The target was a luciferase domain-containing protein from Actinomycetes, possibly a single domain of a longer chain. Its site combined arginine-rich helices and neighbouring strands with loops bearing aromatic and small polar residues.

Target sequence: MSKSLRDALAGLDGVVEARSAFKDETAYWVNGKEIAHFEGERAIDIRLTRAGIRDRRQELRADPRVRLRPTASDWLTVEFAAADEEFVVALVEAAAAVHRAPTGTIAEPPPTGSDLARRRRFH

Starting binder, an 81-residue helical minibinder: SRFERLLARANSMTADELRAFAQANFDADDDEEYKFGMRILKRVARKRAREKGEVTEEELEEIFEEYDANELVQFIERLEQ

Co-folded model of the target and the binder:
């Protein structure tokens, strides 16, 4: 079930599975930007952006699976069960769409090695 | 001005105090209040990053371009350590 979700997320257009810059977890990257990472087995943080969250405020606030931050953030958290995987994929797709490279350009890959370590130092 | 007074206060705050201050004073949904709060946080971060000397100007510009308010407070917290 969680492998099925990971496969679905990694299959999204422009999404690359790699290590998180925030913590030692699996993450999903678009054009050099981290847009999602797991928080253990039953939660995922998604970088929908402040504007994306605002545009969907009523929907997101009403959903008991969604936790919004008390302060200004581009991130929200989804707590999910197996039945919620399509919901998770839909939100990660929305986040990916916001971060995709312009058509006709080469997407920036996720950072690795010293670049990743540097980003982790600042997070 | 309001900006100068708030910046002076913010310059003396820890990251934990800045987090509470931002939560209490800057509405995430009000774009002008958010931009105002971000101006303050960026000025604090720049001052402290320059004092610490561990962050290049290029790295700092990348941080300011990409980080939301929550991430920026976390960055300031890292600089304290």
């Amino acid at each position: 079930m969680s492998k099925s979700l990971r496969d679905a997320l990694a299959g999204l257009d422009g999404v690359v599975e790699a290590r998180s810059a925030f913590k030692d977890e699996t993450a999903y990257w678009v054009n050099g930007k981290e847009i999602a990472h797991f928080e253990g087995e039953r939660a995922i943080d998604i970088r929908l952006t402040r504007a994306g969250i605002r545009d969907r405020r009523q929907e997101l606030r009403a959903d008991p699976r969604v936790r919004l931050r008390p302060t200004a953030s581009d991130w929200l958290t989804v707590e999910f069960a197996a039945a919620d995987e399509e919901f998770v994929v839909a939100l990660v797709e929305a986040a990916a769409a916001v971060h995709r490279a312009p058509t006709g350009t080469i997407a920036e890959p996720p950072p690795t090695g010293s670049d990743l370590a540097r980003r982790r130092r600042f997070h | 001005s309001r900006f100068e007074r708030l910046l002076a206060r913010a310059n003396s705050m820890t990251a934990d105090e800045l987090r509470a201050f931002a939560q209490a004073n800057f509405d995430a949904d009000d774009d002008e209040e958010y931009k105002f709060g971000m101006r303050i946080l960026k000025r604090v971060a720049r001052k402290r990053a320059r004092e610490k000397g561990e962050v290049t100007e290029e790295e700092l510009e990348e941080i300011f371009e990409e980080y939301d308010a929550n991430e920026l407070v976390q960055f300031i917290e890292r600089l304290e350590q």

All structures and changes in binding described here were computed, not measured. In the starting model, binder Asp29 and Asp31 formed salt bridges with target Arg57, Arg50 and Arg54, while binder Tyr34 lay against target Arg50 and Ala72. Binder Val55, Ile63 and Phe75 gathered around target Phe122.

## Mutant 1: E54Q + E66L

Within the binder, E54Q + E66L left predicted affinity about the same, and the starting design was kept. In helix 4, Glu66 had formed a salt bridge with target Lys33 and a backbone hydrogen bond to target Arg47; leucine preserved only the latter. Binder Gln54, in a loop, merely grazed target Arg121 and Phe122. The salt bridge therefore seemed dispensable.

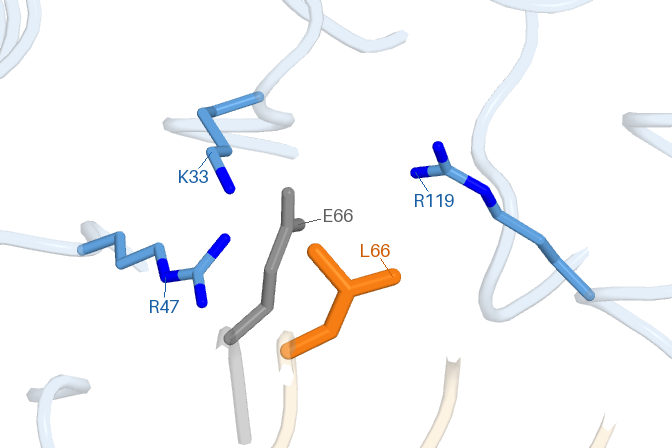
E66L is shown with target Lys33, Arg47 and Arg119, with the old side chain gray, the new one orange and target residues blue. The close-ups each come from a single predicted structure, whose polar contacts are dashed; the discussion ignores those that don't recur across predictions.

## Mutant 2: R19E + D68Y + R78T

When we introduced R19E + D68Y + R78T, predicted binding loosened, and the edits were dropped. Binder Arg19 had only brushed target Thr71, but Asp68 had hydrogen-bonded to target Ser73 and Asp74, and Arg78 had rested on target Phe122 and His123. The mutant could not be placed reliably, so crowding by tyrosine and the shorter reach of threonine remained only possible explanations.

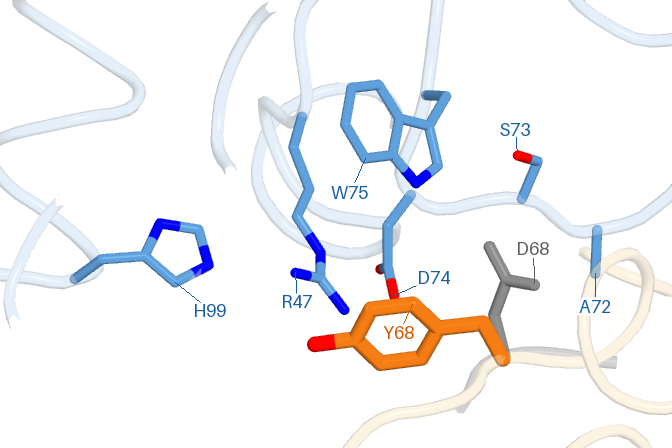
D68Y is shown with target Ala72, Ser73, Asp74 and Trp75.

## Mutant 3: A28S + Y34S

Carrying A28S + Y34S, the modelled complex appeared far less stable than the starting one, which was retained. Binder Ala28, in a loop, and Tyr34, in helix 3, had both contacted target Arg50 and Ala72. No dependable arrangement emerged, but serine plausibly offered too little surface to replace the ring.

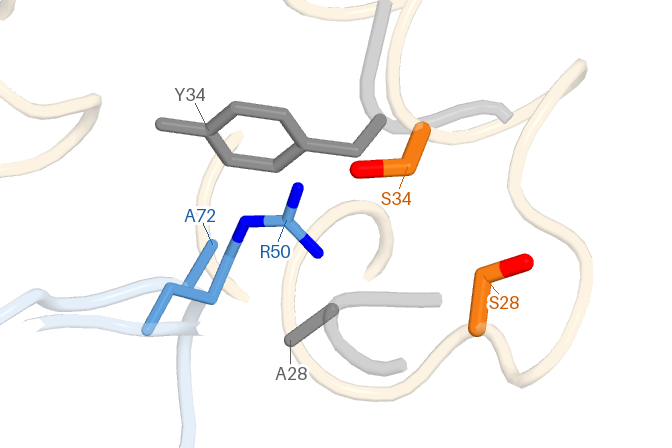
A28S + Y34S is shown with target Arg50 and Ala72, with the mutant laid onto the earlier design's pose.

## Mutant 4: Y34L + E59A + F75M

For this binder, Y34L + E59A + F75M was predicted to hinder binding greatly and was discarded. The edits removed the binder's Tyr34 ring from target Arg50 and Ala72 and its Phe75 ring from target Phe122; binder Glu59 had made only marginal contact. The mutant's position was uncertain, although aliphatic side chains may have substituted poorly for flat aromatic faces.

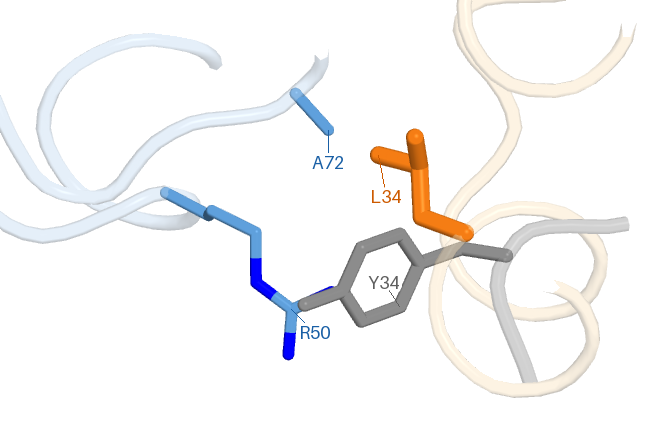
Y34L is shown with target Arg50 and Ala72.

## Mutant 5: D31S + Y34W

Relative to the best design so far, D31S + Y34W seemed to disfavor complex formation in the model and was rejected. Serine could not reproduce the salt bridges from binder Asp31 to target Arg50 and Arg54, while tryptophan kept position 34 aromatic but enlarged it. With no trustworthy placement, lost charge could not be distinguished from poor fit.

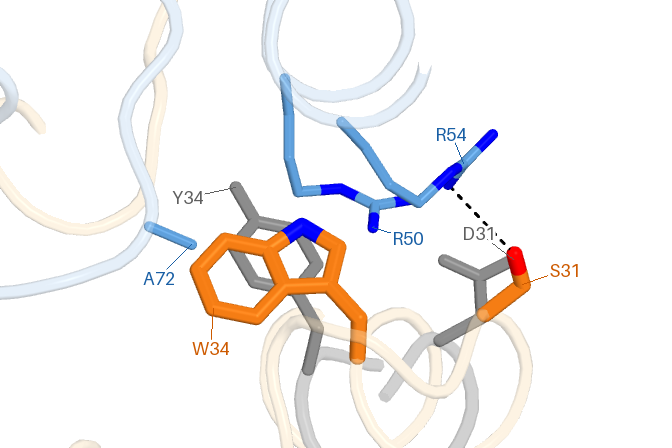
D31S + Y34W is shown with target Arg50, Arg54 and Ala72.

## Mutant 6: Y34Q + I63L

The Y34Q + I63L change sharply decreased the binder's predicted affinity and was not kept. It altered binder Tyr34 again, along with the helix 4 isoleucine that touched target Phe122, and yielded no convincing complex. Small, aliphatic, larger aromatic and polar replacements for Tyr34 had now all fared poorly. This suggested a specific fit for tyrosine, although each replacement had come with other edits.

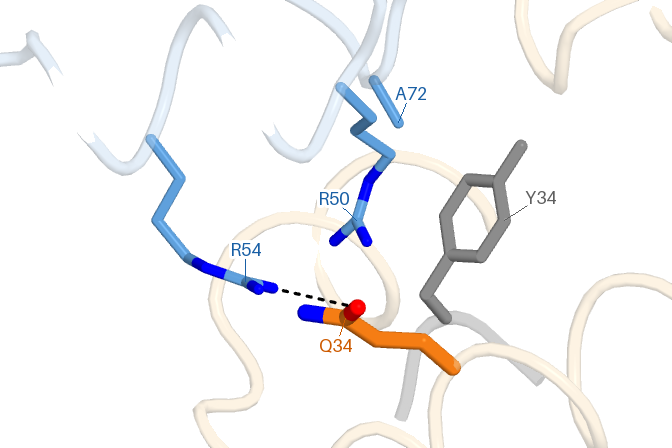
Y34Q is shown with target Arg50, Arg54 and Ala72.

## Mutant 7: A28E + Y67G + D68G

On introducing A28E + Y67G + D68G, we saw tighter predicted binding, and this mutant became the best design so far. Binder Glu28 kept alanine's contacts with target Arg50 and Ala72 while adding negative charge near the arginines. In the loop before helix 5, the glycines gave up the hydrogen bonds from Tyr67 to target His123 and from Asp68 to target Ser73 and Asp74, but removed an acid lying close to Asp74.

Neighbouring contacts also shifted. Binder Glu65 took over the bonds to target Lys33 and Arg47 from Glu66, which now engaged target Phe22, Trp75 and His123, and binder Glu54 gained a backbone hydrogen bond to target Arg121. Flexibility and reduced repulsion may both have contributed, but no edit could be credited alone.

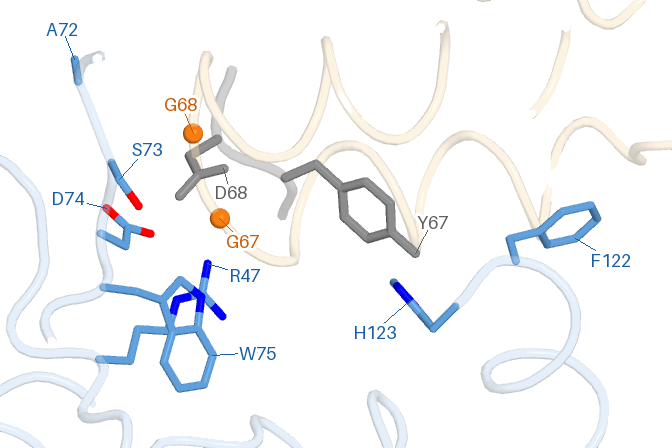
Y67G + D68G is shown with target Arg47, Ser73, Asp74, Trp75 and His123.

## Mutant 8: R19Y + E28R

With R19Y + E28R, the computed complex appeared less stable than that of mutant 7, which stayed in place. Binder Tyr19, like arginine, scarcely reached target Thr71. Binder Arg28 kept the backbone bond to target Arg50 and added contacts with target Pro70 and Thr71, while binder Glu66 left target Phe22. Positive charge beside the target's arginines may have outweighed the added contacts.

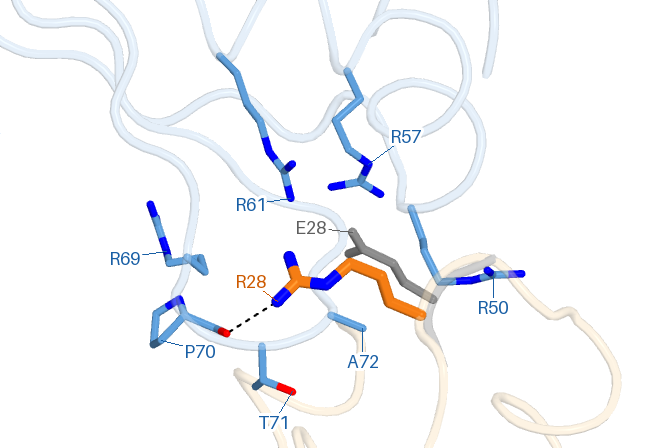
E28R is shown with target Arg50, Arg57, Pro70, Thr71 and Ala72.

## Mutant 9: G67H + N70E

G67H + N70E hindered predicted binding severely and was set aside. In helix 5, Glu70 retained asparagine's backbone pairing with target Ala72 and added hydrogen bonds to target Thr71, whereas binder His67 made only glancing contact. However, binder Glu65 lost its salt bridge to target Lys33, and Glu66 lost its contacts with target Phe22 and Trp75. A side chain at position 67 may have disturbed the arrangement that glycine allowed.

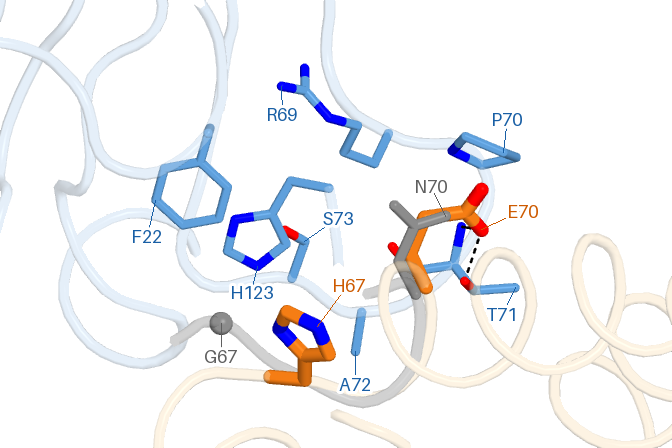
G67H + N70E is shown with target Phe22, Pro70, Thr71, Ala72 and His123.

## Mutant 10: R19N + E66R + E71N

Compared with the best design so far, R19N + E66R + E71N seemed to disfavor the modelled complex strongly and was abandoned. Besides shortening the peripheral Arg19, it replaced binder Glu66, which lay against target Phe22 and His123, and Glu71, which hydrogen-bonded to target Ser73 and rested on Trp75. No reliable pose resulted, but losing acids and adding arginine probably suited this basic surface poorly.

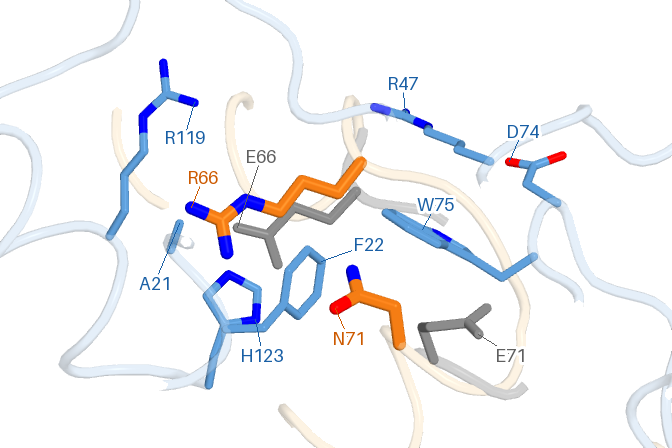
E66R + E71N is shown with target Phe22, Arg47, Trp75, Arg119 and His123.

## Mutant 11: E71W + R78A

Within the binder, E71W + R78A greatly lowered predicted affinity, and neither edit was retained. Both lay in helix 5, where Glu71 had contacted target Ser73 and Trp75, and Arg78 had reached target Phe122 and His123. The mutant's placement was unresolved; tryptophan may have been too bulky, or alanine too short.

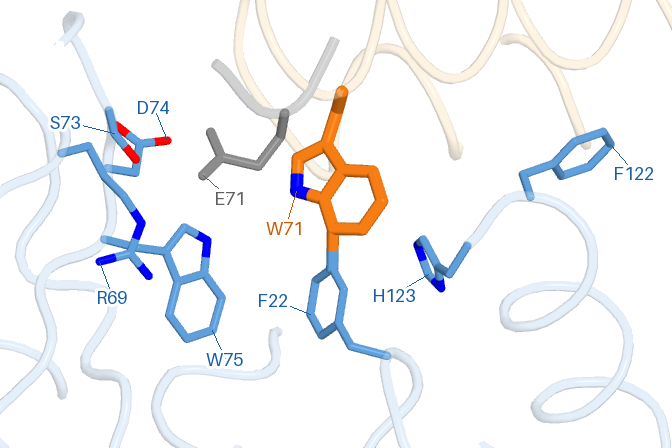
E71W is shown with target Ser73, Asp74, Trp75 and His123.

## Mutant 12: E66N + G67D

When E66N + G67D was introduced, predicted binding became much looser, and the pair was dropped. Binder Asn66 exchanged glutamate's contacts with target Phe22, Trp75 and His123 for bonds to target Lys33 and Arg47, while binder Asp67 took up His123. This resembled the starting arrangement, again suggesting that glycine at position 67 supported the newer one, although the shorter side chain at 66 could also have been responsible.

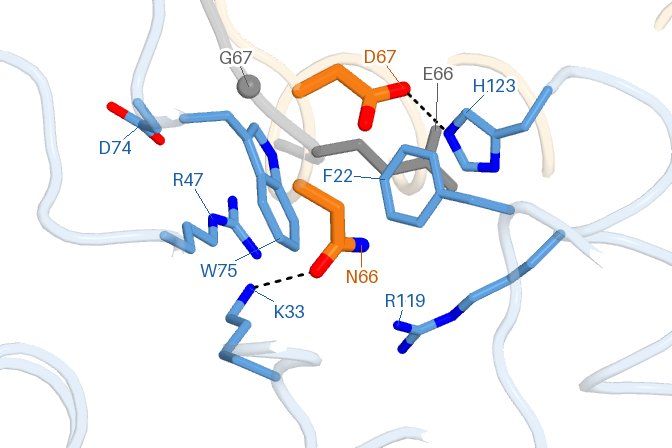
E66N + G67D is shown with target Phe22, Lys33, Arg47, Trp75 and His123.

## Mutant 13: A8E + E66Q

Carrying A8E + E66Q, the predicted complex appeared about as stable as that of mutant 7, which was kept. Binder position 8, in helix 1, made no lasting contact before or after. Binder Gln66 preserved the contact with target Phe22 and the hydrogen bonds to target Trp75 and His123, suggesting that the charge was unnecessary when length and polarity were maintained.

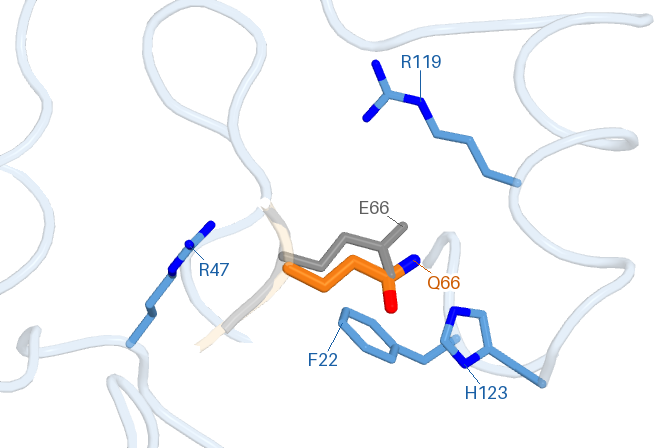
E66Q is shown with target Phe22, Arg47, Arg119 and His123.

## Mutant 14: E28R + E66H + A69V

For this binder, E28R + E66H + A69V was expected to hinder binding markedly and was rejected. It put a positive charge back near target Arg50, a ring in place of binder Glu66, and a branched side chain on binder residue 69, whose backbone had paired with target Ala72. Without a credible pose, these possible costs could not be separated.

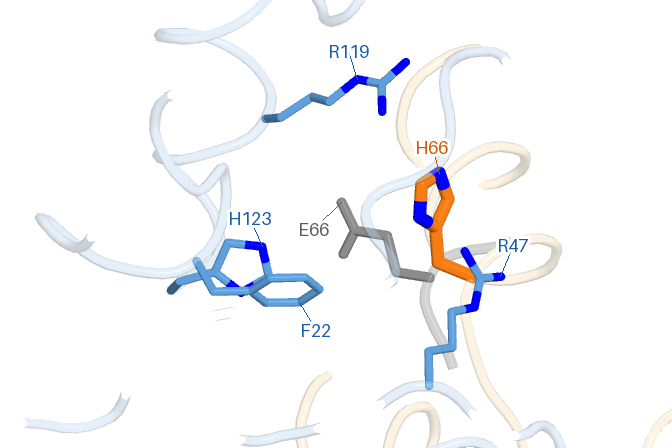
E66H is shown with target Phe22, Arg47, Arg119 and His123.

## Mutant 15: A22F + E66Q

Relative to the best design so far, A22F + E66Q seemed to favor complex formation in the model, and both edits were carried forward. In helix 2, alanine had made no steady contact, but the binder's new Phe22 packed against target Thr71, and binder Arg19 gained a hydrogen bond to the same threonine. Binder Gln66 kept glutamate's contacts. Because E66Q had been neutral alongside A8E, the added ring was the likelier source of the gain.

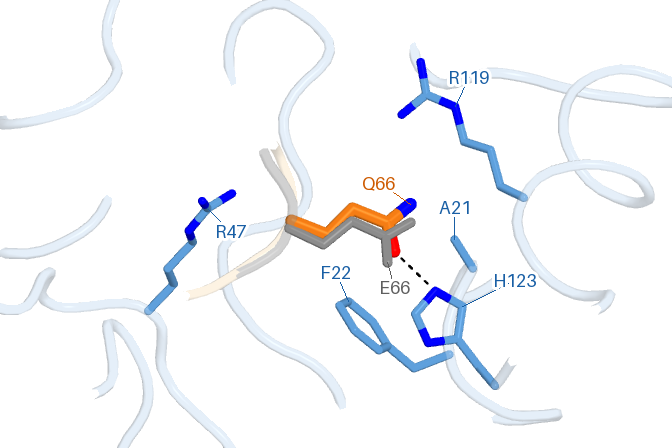
E66Q is shown with target Phe22, Arg47, Arg119 and His123.

## Mutant 16: D16E + E62D

The D16E + E62D change increased the binder's predicted affinity and was adopted. Binder position 16, in helix 2, had no persistent contact in either form. In helix 4, Asp62 retained the salt bridge to target Arg118 and also packed against target Arg119. The shorter acid may have fitted these arginines better, though an indirect effect of D16E was not excluded.

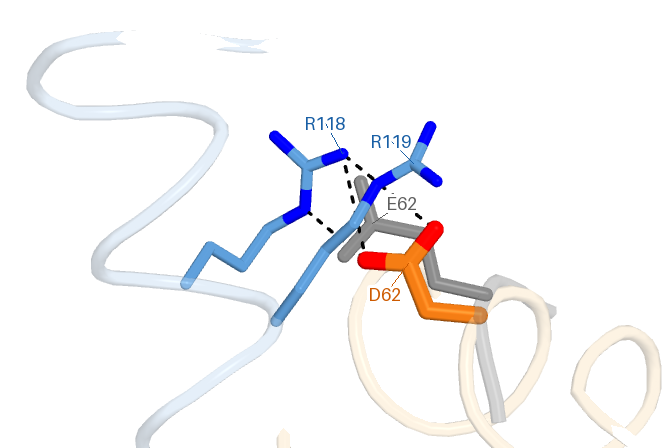
E62D is shown with target Arg118 and Arg119.

## The resulting design

Mutant 16 was the best overall, carrying D16E + A22F + A28E + E62D + E66Q + Y67G + D68G. It was predicted to bind far better than the starting design, through a confidently modelled interface.

Final sequence: SRFERLLARANSMTAEELRAFFQANFDEDDDEEYKFGMRILKRVARKRAREKGEVTEEELEDIFEQGGANELVQFIERLEQ

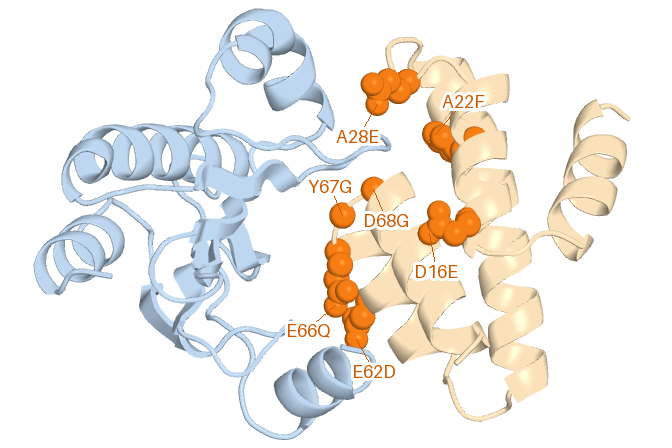
The whole final complex is shown with the target pale blue, the binder pale orange and side chains differing from the start as orange spheres.

The predictions favored a binder that met this target's basic residues with acids: Asp29 and Asp31 for target Arg50, Arg54 and Arg57; Glu58, Glu59 and Asp62 for target Arg118 and Arg121; and Glu65 for target Lys33 and Arg47. Packing came from binder Tyr34 against target Arg50 and Ala72, binder Phe22 against target Thr71, and binder Val55, Ile63, Phe75 and Arg78 around target Phe122. Several of these positions were never varied, so their roles rested on modelled contacts alone.

At the centre of the interface, the predictions favored glutamine or glutamate at binder position 66, glycines at 67 and 68, Ala69 and Asn70 pairing with the backbone of target Ala72, and Glu71 beside target Ser73 and Trp75. They argued against replacing binder Tyr34 or Arg78, placing arginine at 28 or 66, or restoring a side chain at 67, although each was tested only in combination. Extra hydrogen bonds did not ensure better predicted binding when neighbouring contacts were lost.